Side-chain swaps in a nanobody against a YdhG-like protein

A leucine near the end of a helix, just before the chain turns into a loop, is the landmark of this site on a bacterial YdhG-like domain-containing protein. All structures and binding outcomes here come from computation, not measurement.

The target sequence is: MTRKPLPTVDDYLATLDHPLKAVVVELRTLLLAVDPAIGEEVKWNAPSFFTGEHFATMQLRNPKLVQLILHLGARKQVLPKSAIPDPAGLLKWLGEDRAVVGFEGLADLRAKAPALQEIVRHWIAHVGVAPG

The starting nanobody is: EVQLLESGGGLVQPGGSLRLSCAASGFTSNDGYLSWVRQAPGKGPEWVSGIIVSTGYGYYADSVKGRFTISRDNSKNTLYLQMNSLRAEDTAVYYCARTTVGSPGRFKRYRGQGTLVTVSS

The two are predicted to dock like this:
Amino acid sequence: MTRKPLPTVDDYLATLDHPLKAVVVELRTLLLAVDPAIGEEVKWNAPSFFTGEHFATMQLRNPKLVQLILHLGARKQVLPKSAIPDPAGLLKWLGEDRAVVGFEGLADLRAKAPALQEIVRHWIAHVGVAPG
Amino acid sequence: EVQLLESGGGLVQPGGSLRLSCAASGFTSNDGYLSWVRQAPGKGPEWVSGIIVSTGYGYYADSVKGRFTISRDNSKNTLYLQMNSLRAEDTAVYYCARTTVGSPGRFKRYRGQGTLVTVSS
């Protein structure tokens, strides 16, 4: 075999050397479970999730943190904060087109996961819809 | 062949209890996520509860937390939802769903045909 295909998320995870790998694996599973339209691939050197455009990508540079970046893919669009219910205040907004949430361990992920799944459900309902 | 078959639905009084079962067949991996999703008449699907297959850790929507318990019998490959303190708003068709993250790097999602739960005086 002269060339290997680009890694799948499974391939990526098989070789991942991150102290919070258990968090990465469970977060992946939780995100895929939100909606049957959600797909995954390795993009930007991390697990990334899409429904047409990519809307969520993991950031794994910090060994003490698993971070999830919610974004609008390659499209230039704005998502008002009021369109995303976040009563628990999970999201840190970076401007008008990106938000981040971090997980410091399995207990932290599990406390945040039901709210995160609801946020993602609203996020994908607004992202990727073409303006009328 | 992968199959999910829900059972245990029926008519129950408010405040009553019911246990739903989901018999799973054709699954060969012990990973992924099993869940219950419900759909009330005229409404969209609502996630109710889920369980991480590998760890057995359960998650619940706020609307059912403290009243519903998700569990799994590994020996029978069966998912359960124990529903206590039932309310009229719990009336819905309940679906069992599975998301697998197996090799070769593709996830698959499965859903059963559903079982009707009616909570009425």

Numbering runs sequentially along each chain, without an antibody scheme. Each round alters the parent sequence, meaning the best nanobody so far, and is judged against it.

What does Y59L in CDR2 do? It is predicted to diminish binding. The tyrosine hydrogen-bonds to target E26 and rests against L30, R110, A113 and P114, spanning two helices. With leucine, the nanobody has no reliable placement, perhaps because a shorter side chain without a hydroxyl cannot bridge them as well.

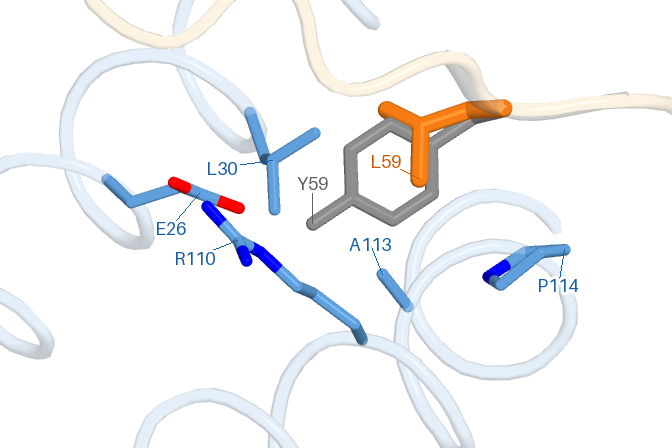
Y59L is overlaid on the earlier pose, with the old side chain gray, the new one orange, and target E26, L30, R110, A113 and P114 blue. Here and below, any dashes link polar atoms that lie close in one sampled model; the description keeps to bonds found in a majority of the models.

How do T55I in CDR2 and G102L in CDR3 fare together? The pair is a predicted loss. Originally T55 only grazes target E26 and R110, and G102 grazes target D10. The variant's pose is uncertain. Greasy side chains may suit these charged neighbours poorly, but neither swap can be blamed alone.

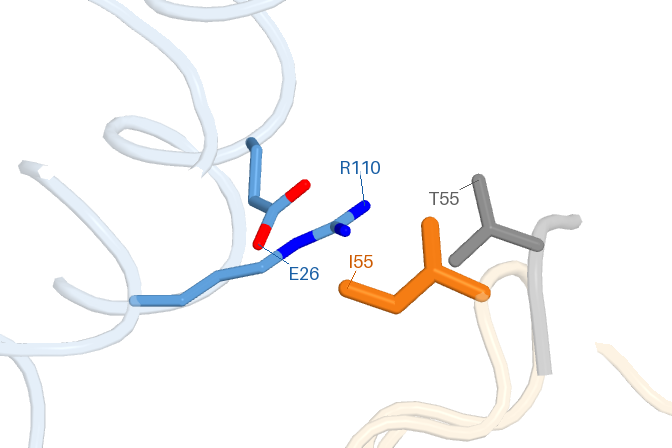
T55I is shown with target E26 and R110.

What follows from V101Y in CDR3? The nanobody is less likely to bind, by the model. Valine sits against target R28, whereas the tyrosine variant finds no dependable pose. The ring may be too large to fit beside this helix.

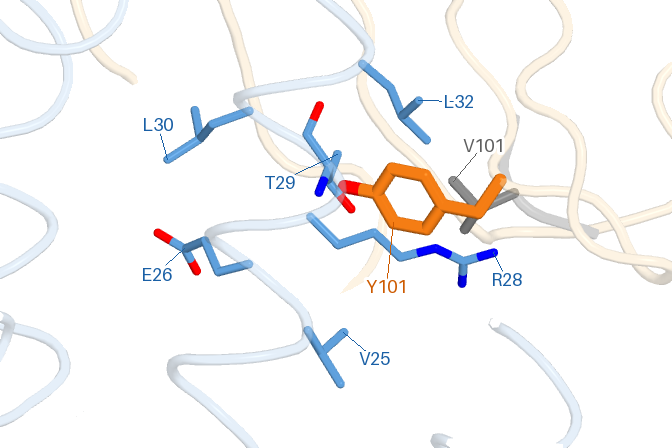
V101Y is overlaid on the earlier pose near target R28, T29 and L32.

What if CDR3 takes both F107S and R109F? Together they are predicted to diminish binding. F107 lies against target L32, G39 and E40, while R109 hydrogen-bonds to the target backbone at L32, D35, P36 and I38. No convincing complex remains. Phenylalanine cannot supply those bonds, a plausible cause, though this round does not separate the swaps.

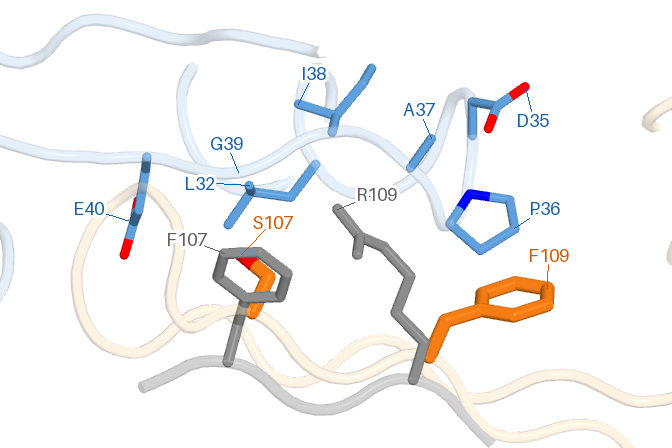
F107S and R109F are overlaid on the earlier pose beside target L32 and D35 through E40.

How does R109L fare alone? It is a predicted loss. Leucine has no side-chain donor to replace arginine's bonds to the target backbone, and the pose becomes uncertain. This suggests that the carbonyls where the helix ends need a polar partner.

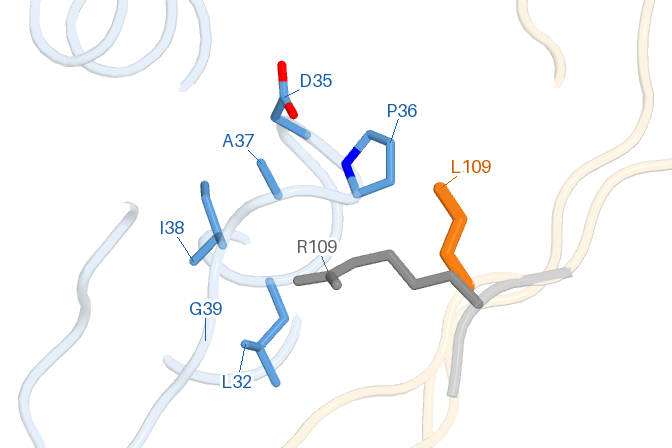
R109L is overlaid on the earlier pose near target L32, D35, P36 and I38.

What comes of pairing T99V with R109H in CDR3? The result is a large predicted gain, and both swaps enter the parent sequence. Threonine hardly reaches target L32, but valine, with a methyl in place of the hydroxyl, nestles against target L32 and A33. Histidine keeps the bond to the target's L32 backbone, gives up arginine's others, and lies against A33, D35 and P36. Closer packing with a retained hydrogen bond may explain the gain, though neither swap earns the credit alone.

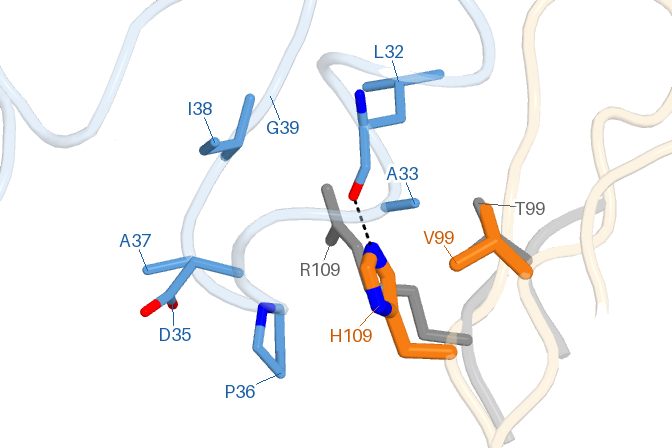
T99V and R109H are shown with target L32, A33, D35 and P36.

What does H109W do to this new parent sequence? It makes binding less likely, by the model. Tryptophan keeps histidine's backbone bond and packing partners, but nearby nanobody F107 loses contact with target G39. The larger ring may displace its own loop.

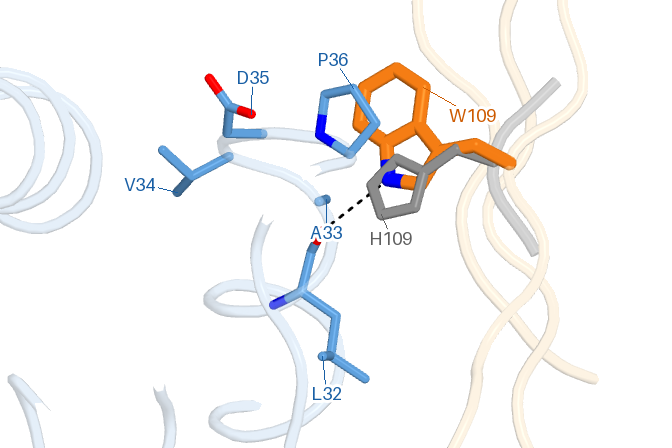
H109W is shown with target L32 through P36.

How does the nanobody respond to G32Y in CDR1? The swap is predicted to diminish binding sharply. Glycine only brushes target T29, and with tyrosine the model cannot settle on a pose. A long, rigid ring probably crowds this spot.

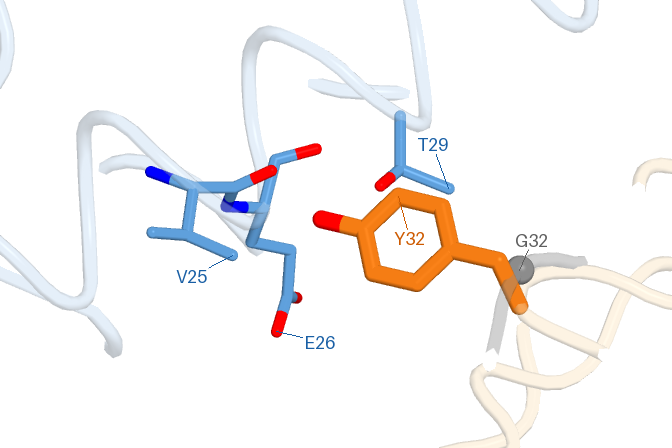
G32Y is overlaid on the earlier pose near target V25, E26 and T29.

What happens with Y59N in CDR2? It brings a large predicted loss. Tyrosine's bond to target E26 and its packing across both helices give way to an uncertain pose. Asparagine can form hydrogen bonds, but it likely lacks the reach and broad surface needed here.

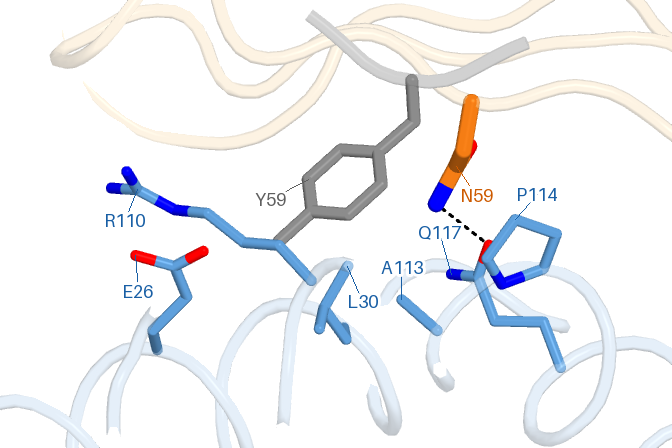
Y59N is shown with target E26, L30, R110, A113 and P114.

What does F107S in CDR3 do by itself? It is predicted to boost binding and joins the parent sequence. Phenylalanine covers target L32, I38, G39 and E40. Serine keeps only L32 of these, but adds a hydrogen bond to its backbone. Neighbouring nanobody R106 now bonds to the backbone of target A37 and touches G39, although nanobody Y33 loses target T29. A small polar residue seems to let the loop settle against the target's main chain. The earlier loss with F107S may therefore reflect R109F or the different parent sequence.

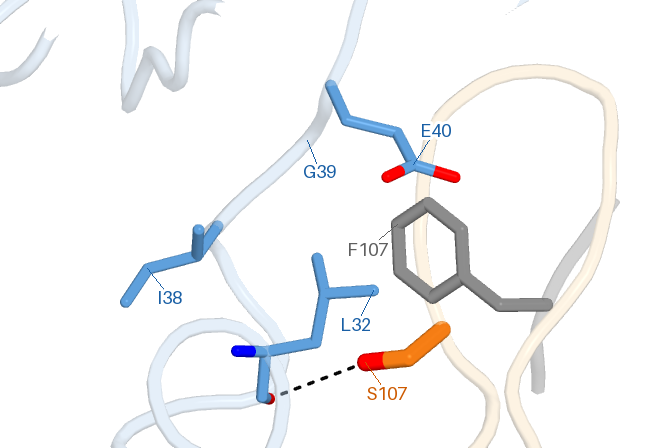
F107S is shown with target L32, I38, G39 and E40.

What about S107L at the same position? The variant is far less likely to bind, by the model. Serine's bond to target L32 disappears, and leucine finds no lasting contact. Nanobody R106 lets go of target A37 and G39, and nanobody V101 of target L32. New contacts, from Y33 to target T29 and from the G102 backbone to target D10, do not compensate. Like phenylalanine, leucine may be too bulky and nonpolar here.

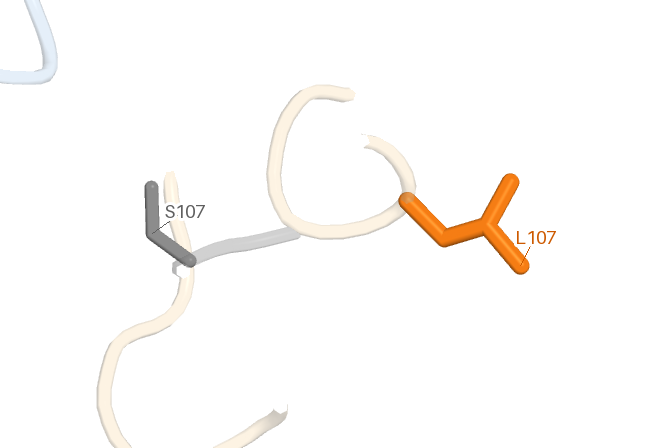
S107L is shown with the old nanobody overlaid on the new pose.

How does Y59L fare in the current parent sequence? It is a predicted loss. This time a pose holds, with leucine touching target R110 and A113 but missing L30, P114 and the bond to E26. Nanobody T55 gains a hydrogen bond to target R110, apparently too little to replace tyrosine's bridge.

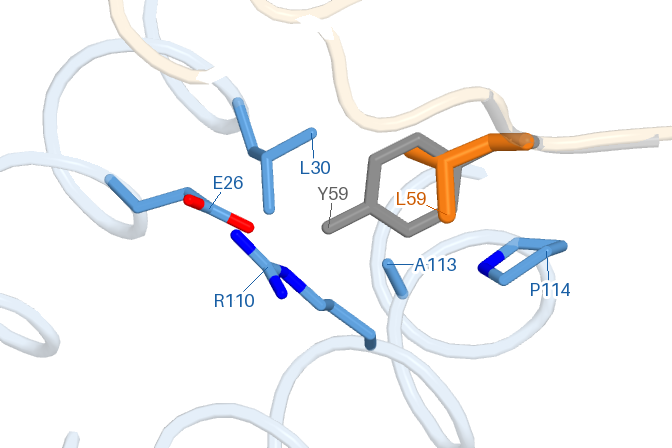
Y59L is shown with target E26, L30, R110, A113 and P114.

What is the effect of G32L in CDR1? Binding becomes more likely, by the model, and the swap is carried forward. Where glycine skims target T29, leucine lightly touches target R28, T29 and L32. Nanobody Y33 regains target T29, while W47 loses target P114 and V101 loses target T29 and L32. These mixed changes do not clearly explain the gain. Leucine may fit a space too tight for tyrosine.

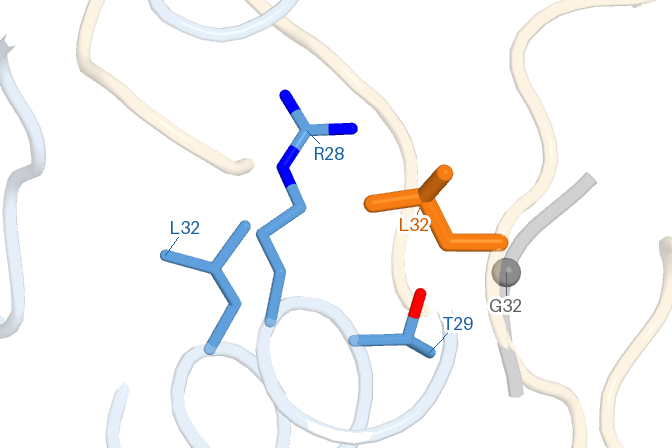
Nanobody G32L is shown with target R28, T29 and L32.

What does V99I in CDR3 bring? It is predicted to diminish binding. Both side chains rest on target A33, but nanobody I52 loses contact with target L30. The extra carbon may nudge the nanobody away from the helix.

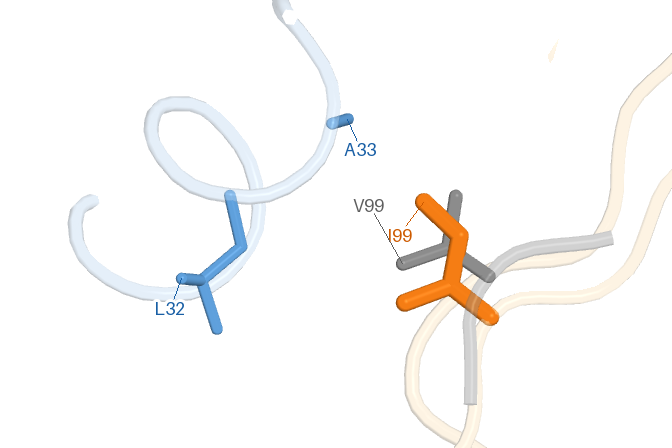
V99I is shown with target L32 and A33.

How do Y33M in CDR1 and H109W in CDR3 work in combination? They give a large predicted loss. Methionine keeps tyrosine's contacts with target T29 and A33. Tryptophan adds target V34 to histidine's packing partners but drops the bond to the target's L32 backbone. Elsewhere, S107 gains a bond to the backbone of target P36, and I52 loses target L30. H109W was unfavorable alone and probably contributes, but the shares are unknown.

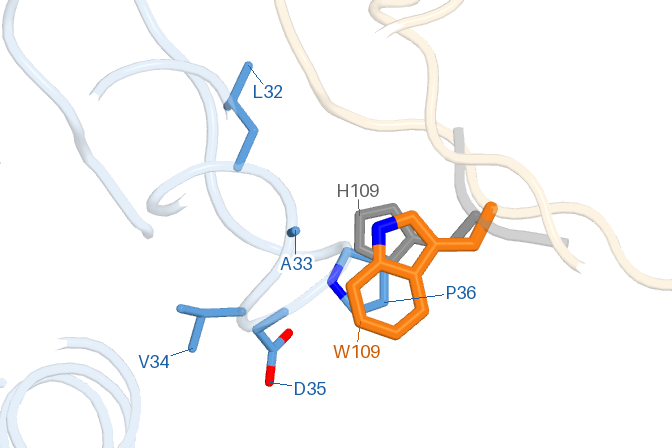
H109W is shown with target L32, A33, V34, D35 and P36.

What happens when Y33F removes a hydroxyl from CDR1? The nanobody is less likely to bind, by the model. Either ring sits on target T29 and A33, though nanobody I52 again loses target L30. The contacts do not reveal why the hydroxyl matters.

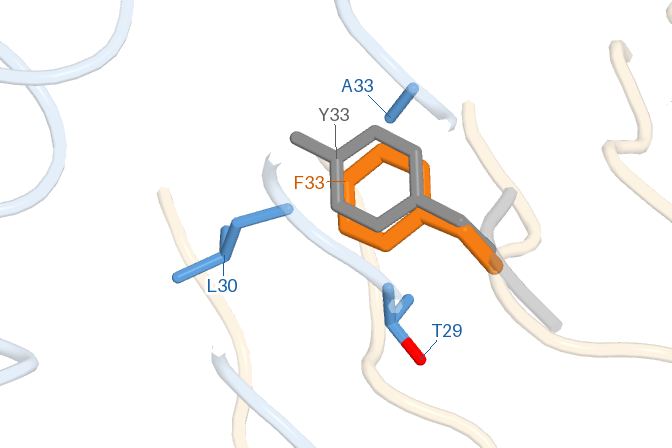
Y33F is shown with target T29, L30 and A33.

The best design carries G32L, T99V, F107S and R109H, and shows a large predicted gain over the start, with a confidently modelled interface. Its sequence is: EVQLLESGGGLVQPGGSLRLSCAASGFTSNDLYLSWVRQAPGKGPEWVSGIIVSTGYGYYADSVKGRFTISRDNSKNTLYLQMNSLRAEDTAVYYCARVTVGSPGRSKHYRGQGTLVTVSS

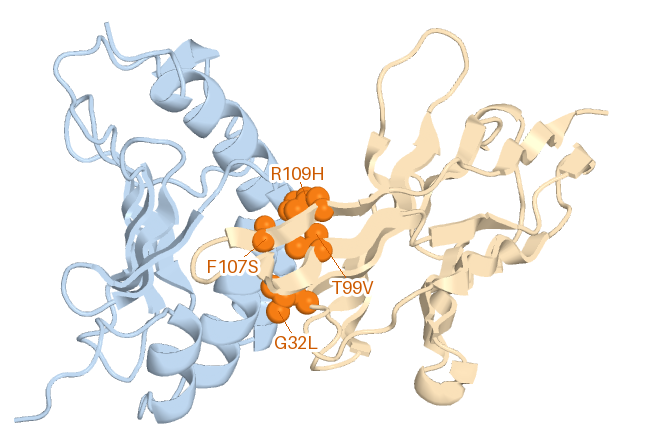
The final complex is shown with the target pale blue, the nanobody pale orange and the side chains that differ from the start as orange spheres.

The predictions favor a binder that covers the target's helices and offers hydrogen bonds to the backbone around target L32. In CDR2, tyrosine is preferred at 59, bonding to target E26 while spanning both helices, supported by I52 on target E26 and L30 and by Y57 on target R110. In CDR1, the model favors tyrosine at 33, over target T29 and A33, and leucine at 32.

In CDR3, it favors compact valine at 99 against target A33, together with histidine at 109, which both packs and bonds to the target backbone. Small, polar serine suits 107, in a loop where G105 makes a backbone hydrogen bond with target E40 and R106 rests on target F50. The predictions argue against shortening Y59, replacing Y33, putting nonpolar side chains at 107 or 109, enlarging V99, or introducing large rings at nanobody positions 32, 101 and 109.